A binder for this MarR-family transcriptional regulator from Saccharopolyspora has to work with a surface rich in arginine, glutamine and acidic residues, interspersed with leucine and valine. Polar groups like these are already well served by water, so a partner that covers them must replace what they lose. The binding labels used here rest on how the interfaces of predicted structures score, so neither structures nor outcomes are measured.

Target sequence: MVVKIDSPLPPEQLGPRLAEIYAVLGPLYRRATRVVENESPHTGLSVGVRTVLELLVRTGTAETVPQIARTLGLSRQFVQRMVNDALEQGFVVLKRNPAHRRSSLVELTEPGQTAIRTVQGSEHEVLGHVDGDLTDAEIATTLRVLRRMLAAVNEIDV

Starting minibinder, 71 residues: SKLDEAIKIFEKYAAKKVKDKEKLKEIVKSQKKALEKAESLEAIAISLGNFFEGDEELEEEMIDEVLKLDQ

Folding the sequences together gives this model.
């Protein structure tokens, strides 16, 4: 049996279909962030702090607050507050930037790396019990769509 | 201390943007606590400066004044 090839949706059909995805993302994100916030007093990792630390883990390098803010699409003021919280918890340190005197590098500490690994491990365990029959192909397709949506939104914000 | 002096300078500049005295006190307290272990005046000045995103002249003026504490 030959499976018909899906064609790209025109804008008037694509909009409503992508909006269905937003209808799920909102509740998912809010519930996931509530779990993280409930663990925050124990772990020291609010949603905001976790977001900054995960970036530092992903890049593997020390970053300036403006660089972090640009990458995450967040204000420097908000990122600085998250870095302040991380500093108080000992999860990051500020290092001198030898390439630029008027900047300071945010560097992940070993405690910070351990904290993020612990939270991610717990999250992966919970997510591993998602009921059903999800396949790699379905996950890959979902990621492709979500990354495309994110890229489109980022191009609008100048 | 240098941190205490830097925080006083920061508060002077932040008061130009934040008129709510209680909110300003919270911001100042948070900055001081976060920066207690900062290893250099530059790290303190840059960190405080990020509060002034959107007002580059105010940011640079505050940073320059803080950095003069070492001169």

The starting design cannot be placed on the target with confidence. Every substitution is in the binder, and each design is compared with the working design, the best so far.

## Design 1: S30A/S47Q/D64E

S30A/S47Q/D64E alters one residue each in helices 2, 3 and 4, none of which has a reliable target contact. Computed binding goes down. The placement remains uncertain, so no interaction can be blamed, and the starting sequence stays as the working design.

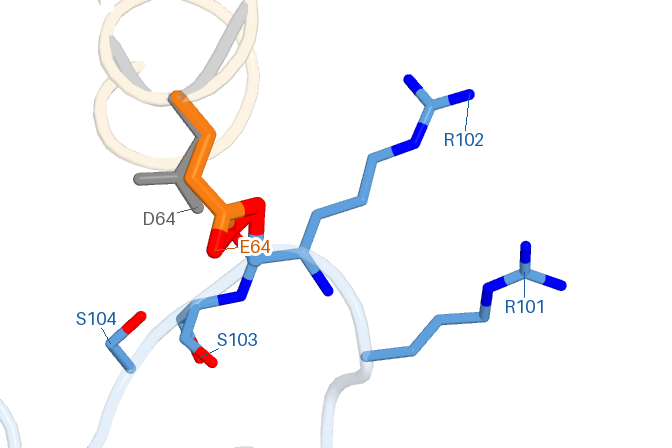
D64E near target R101, R102, S103 and S104, with the old binder laid onto the new pose; the old side chain is gray, the new one orange and the target's residues blue. Throughout, dashed lines are the polar contacts of just the one model drawn; a bond that most other predictions lack is treated as absent in the text.

## Design 2: A34N/A43F/S47T

A34N/A43F/S47T enlarges three small side chains in helices 2 and 3, again with no known partners. Predicted affinity decreases. The model still cannot settle on a binding mode, and the three effects cannot be separated.

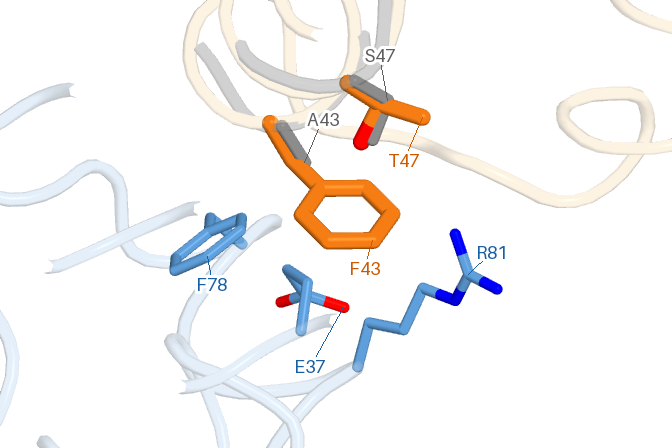
A43F and S47T with target E37, F78 and R81, the old binder laid onto the new pose.

## Design 3: E53L/E59Q/E60Q

E53L/E59Q/E60Q removes negative charges from a loop and helix 4, where the glutamates have no established contacts. Predicted binding is weaker. Losing acids might reduce attraction to the target's arginines, but there is no dependable pose to support that inference.

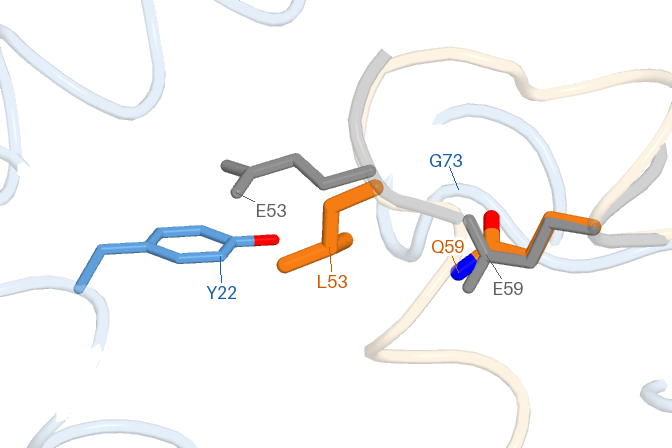
E53L and E59Q with target Y22 and G73, the old binder laid onto the new pose.

## Design 4: S47D

S47D puts an acid in helix 3, replacing a serine with no assignable partner. The result is a drop in computed binding. The complex is still too uncertain to show why, and the starting sequence remains in place.

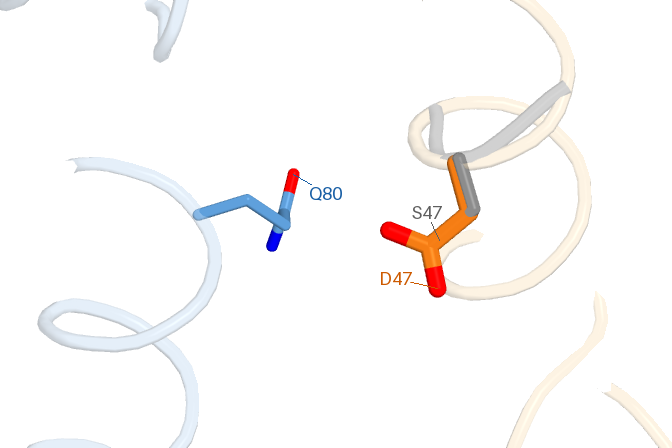
S47D beside target Q80, the old binder laid onto the new pose.

## Design 5: E39D

E39D shortens an acidic side chain in the loop between helices 2 and 3, where the glutamate has no defined contact. Predicted affinity increases greatly, and this becomes the working design.

The binder now takes a credible position, with D39 just brushing L94 on a target strand. So light a touch does not explain the gain. Aspartate often stabilizes turns near the start of a helix, so it may shape the loop to suit the strand.

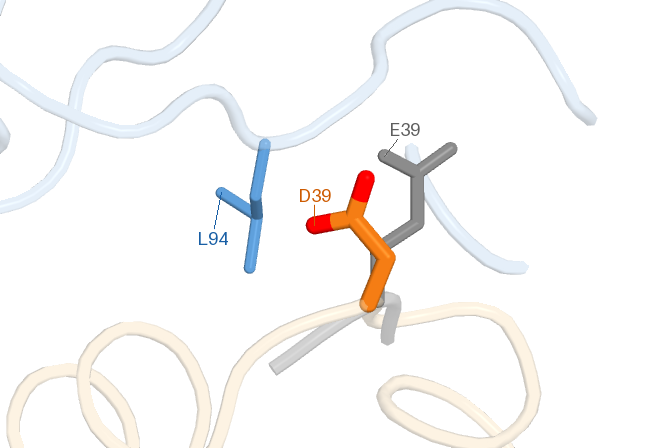
E39D next to target L94.

## Design 6: A43K

A43K introduces a long, charged side chain in helix 3, where alanine rests against target L94. Computed binding falls sharply. The binder loses its defined placement, probably because lysine needs more room than a methyl group and brings positive charge close to target K95 and R96.

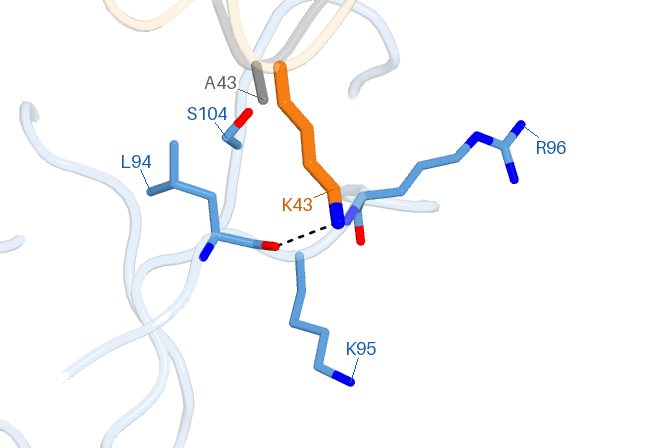
A43K with target L94, K95, R96 and S104.

## Design 7: S30N/I46Y/S47Y

S30N/I46Y/S47Y adds an amide and two aromatic rings. Beforehand, S30 grazes target E88, I46 lies against target R102 and S103, and S47 only just reaches target Q80 and L94. Predicted binding is stronger, and all three are carried forward.

Y47 spreads across target V65, Q80, V83, N84, L87 and L94, with hydrogen bonds to Q80 and N84. Tyrosine suits such a mixed patch, since its ring covers aliphatic carbon while its hydroxyl can pair with polar groups. Y46 keeps the isoleucine's partners, and N30 lightly touches target N84. Elsewhere, binder Q31 gains a hydrogen bond to target Q80, K33 a salt bridge to target E88, and A43 a backbone hydrogen bond to target S104. Binder N50 lets go of Q80, and A43 of L94. Y47 is the most visible change, but its share of the gain is not isolated.

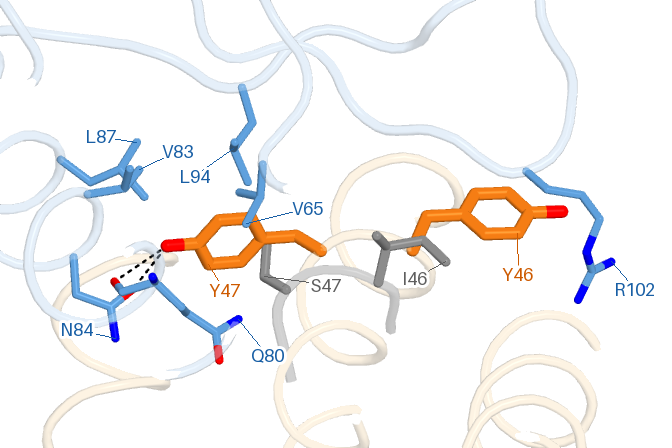
S47Y and I46Y with target V65, Q80, V83, N84, L87, L94 and R102.

## Design 8: S40Q/A43E/Y47L

In S40Q/A43E/Y47L, the outgoing serine skims target R96, the alanine's backbone bonds to target S104, and the tyrosine covers the patch around target V83 and L87. Predicted affinity decreases steeply, and no reliable pose survives. Leucine lacks tyrosine's reach and hydroxyl, while glutamate may crowd position 43. Either could account for the loss, and S40Q may contribute.

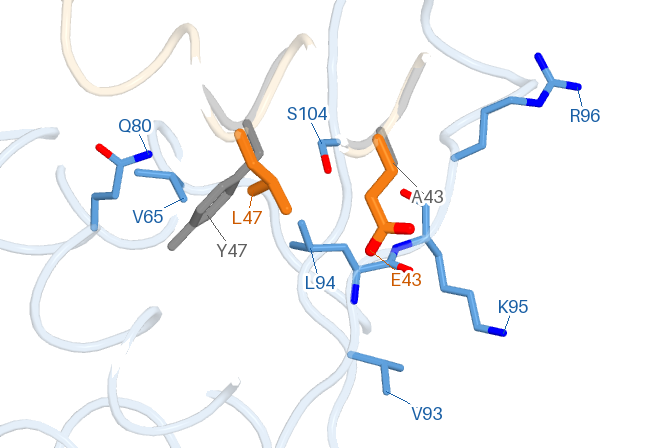
Y47L and A43E laid onto the earlier design's pose, with target V65, Q80, V93, L94, K95, R96 and S104.

## Design 9: N30L

N30L swaps an amide that lightly touches target N84 for a hydrocarbon of similar size. Computed binding goes down. L30 makes only glancing contact with target N84, D85 and E88, and packing by binder K33 and A34 on that helix is lost. New salt bridges from binder D39 to target R96 and from E42 to target R101 do not make up for it. This polar stretch probably offers leucine little to bury against.

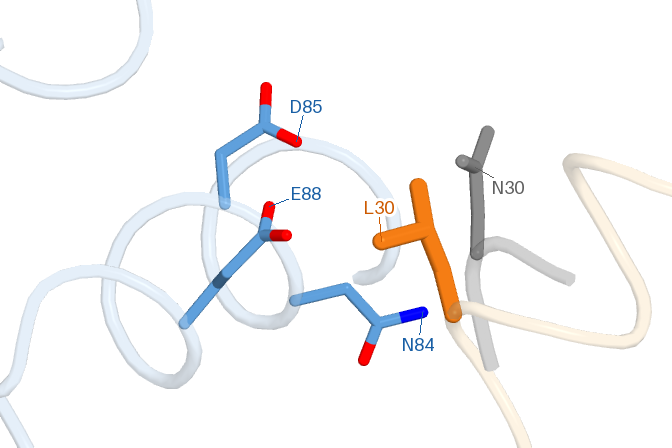
N30L facing target N84, D85 and E88.

## Design 10: A43S

A43S adds just a hydroxyl to the alanine whose backbone bonds to target S104. Predicted binding is much weaker. That bond persists, and although binder Q31 loses its hydrogen bond to target Q80, the contacts hardly explain so large an effect. Serine favors helices less than alanine and may be costly to bury here. Together with the lysine result, this suggests a position that needs to be both small and nonpolar.

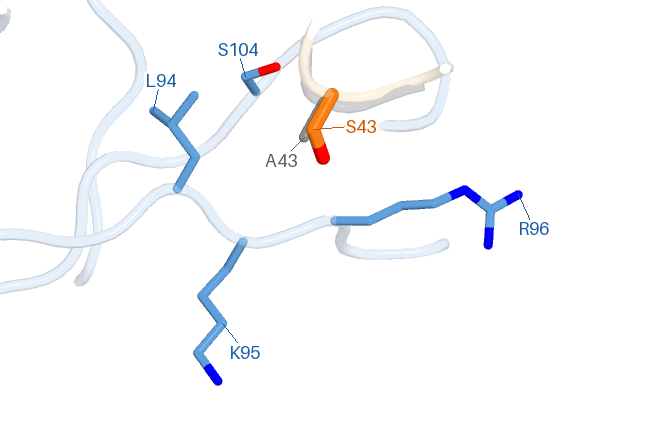
A43S with target L94, K95, R96 and S104.

## Design 11: Y46E

Y46E replaces the ring lying against target R102 and S103 with a carboxylate. There is a large decrease in predicted affinity. E46 touches the same residues but forms no salt bridge with the arginine, and binder A34 and E42 lose, respectively, their packing on the target helix and their salt bridge to target R96. Since isoleucine also supports a pose here, nonpolar bulk seems more useful than opposite charge.

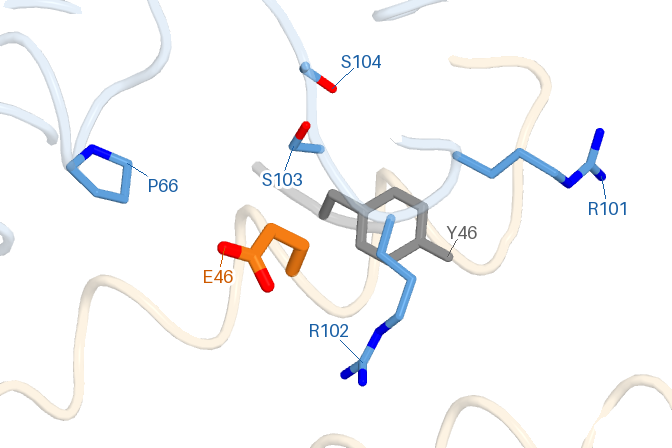
Y46E with target P66, R101, R102, S103 and S104.

## Design 12: K33E/Y47Q/E60D

K33E/Y47Q/E60D alters three contacting residues: K33 pairs with target E88, Y47 covers the mixed patch, and E60 pairs with target R102. Computed binding drops a long way, and the placement becomes uncertain. E33 would face a like charge, glutamine offers no ring, and the shorter D60 may not reach its partner. All are plausible causes, and none is tested alone.

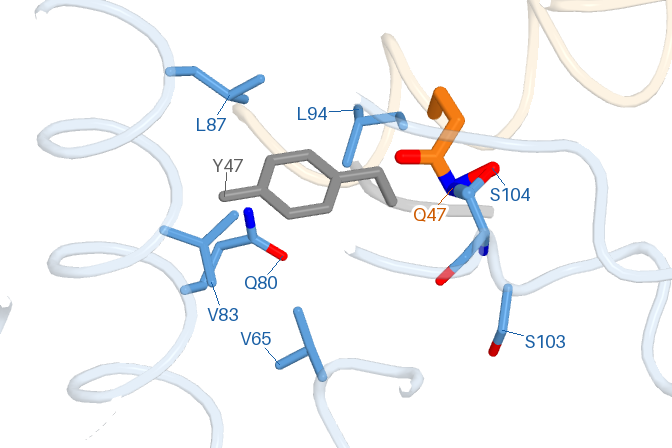
Y47Q with target V65, Q80, V83, L87, L94, S103 and S104.

## Design 13: N50L

N50L removes a helix 3 amide that sits against target V65 and R76. Predicted binding weakens. L50 contacts target V65, P66 and Q80, while binder Y47 loses V65, Q31 its hydrogen bond to target Q80, and F51 its backbone bond to target Q77. The leucine appears to find packing for itself at its neighbors' expense.

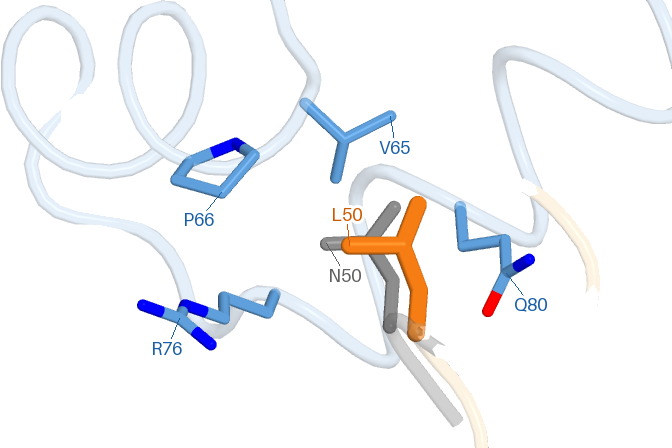
N50L among target V65, P66, R76 and Q80.

## Design 14: I44L

I44L moves a side-chain branch in helix 3, at a residue with no lasting target contact. Predicted affinity increases, and the substitution joins the working design.

L44 also stays clear of the target, but helix 2 engages differently. Binder N30 gains a backbone hydrogen bond to target N84, Q31 packs against target Q80, and K33 against N84, while A34 eases away from N84 and target L87. The effect is presumably indirect, through leucine's greater helix preference or altered packing inside the binder.

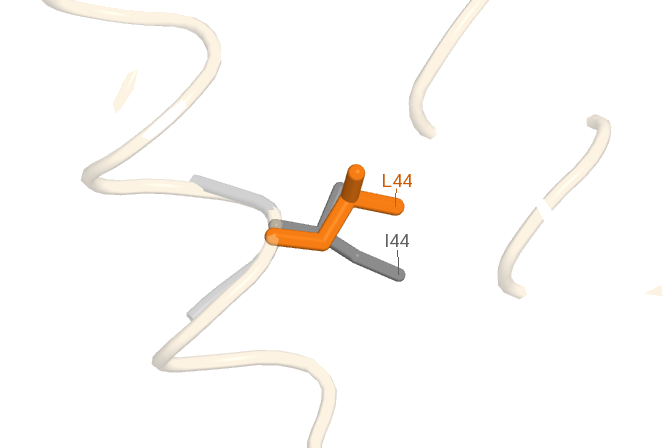
I44L, with no target residue close enough to be drawn.

## Design 15: K33R/K37L/S40D

K33R/K37L/S40D changes helix 2 and the following loop. K33 forms salt bridges with target D85 and E88, and S40 rests on target R96. K37 packs against target L87, hydrogen-bonds to its backbone, and pairs backbone to backbone with target L94. Computed binding goes down heavily.

The binder shifts. R33 retains only E88, L37 merely grazes R96, and D40 touches R96 without a salt bridge. Binder A38 and D39 also release L94. Leucine cannot donate lysine's side-chain hydrogen bond, which may unseat the loop, though the other substitutions could share responsibility.

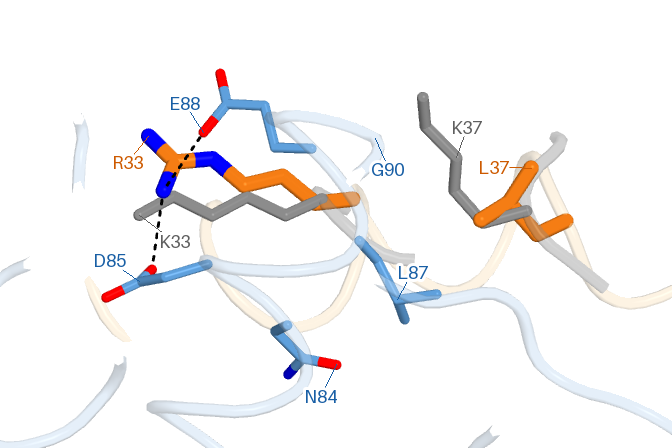
K33R and K37L with target N84, D85, L87, E88 and G90.

## Design 16: A34V

A34V enlarges a helix 2 alanine in faint contact with target N84, L87 and L94. Predicted binding is weaker. V34 packs against L87 and binder N30 gains hydrogen bonds to target R81 and D85, but binder K37 and D39 lose their backbone pairing with L94, and A38 its packing there. The added bulk probably levers the loop off the strand.

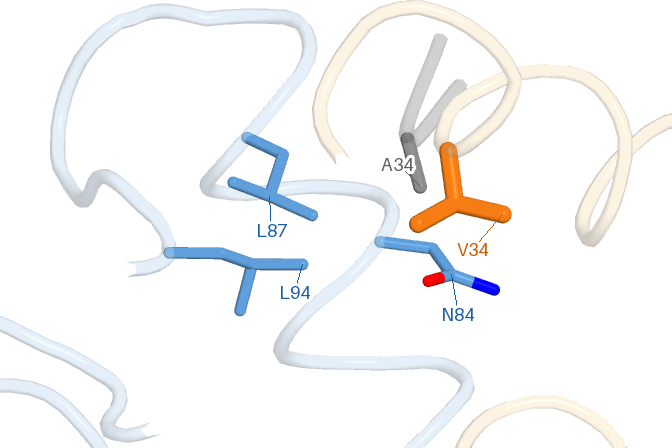
A34V with target N84, L87 and L94.

## Design 17: L48R

L48R puts a charge in helix 3, in place of a leucine that scarcely reaches target Q80. Predicted affinity decreases sharply, and the model no longer finds a trustworthy pose. With so little direct contact to lose, a likely explanation is that leucine supports the binder's own core, where arginine would be disruptive.

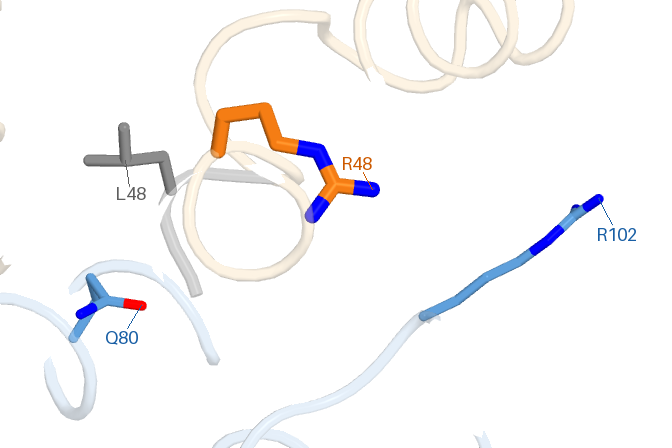
L48R with target Q80 and R102.

## Design 18: K37R

K37R exchanges one basic residue for another at the loop position that holds target L87 and L94. Computed binding is essentially unchanged, so lysine stays. R37 reproduces the lysine's contacts, although binder Q31 no longer packs against target Q80. Either long hydrogen-bond donor appears able to do this job.

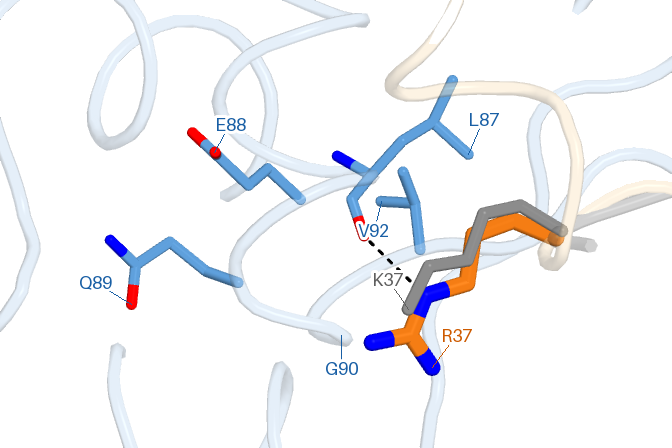
K37R with target L87, E88, Q89, G90 and V92.

## What the predictions favor

The best overall is design 14, which carries S30N/E39D/I44L/I46Y/S47Y. It has a confidently modelled interface and far stronger predicted binding than the start.

Final sequence: SKLDEAIKIFEKYAAKKVKDKEKLKEIVKNQKKALEKADSLEALAYYLGNFFEGDEELEEEMIDEVLKLDQ

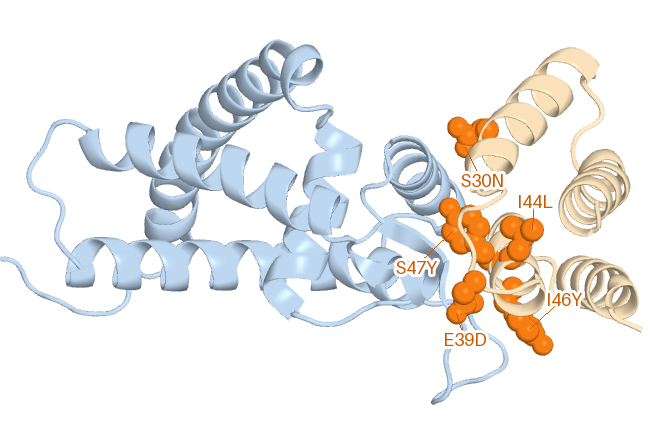
The whole final complex, with the target pale blue, the binder pale orange and the side chains that differ from the start as orange spheres.

The predictions favor a binder that spans the target helix from R76 to E88 and the nearby strand around L94. At the center, tyrosine at binder position 47 covers target V65, V83, L87 and L94 while hydrogen-bonding to Q80 and N84. Beside it, position 43 does best as alanine, and position 46 with a bulky, uncharged side chain against target R102.

Along the strand, the models favor a loop that pairs its backbone with target L94, with aspartate at binder position 39, lysine or arginine at 37, and a small residue at 34. The rim is polar: binder N30 and Q31 meet target N84 and Q80, K33 pairs with target D85 and E88, and N50, E53 and E59 gather around target R76. Behind the interface, leucine is preferred at binder positions 44 and 48.

The changes to avoid are bulk or polarity at 43, an acid at 46, a positive charge at 48, valine at 34, and leucine in place of the asparagines at 30 and 50. Extra local contacts do not raise predicted affinity in these designs when they cost the loop or the neighboring side chains their hold on the target.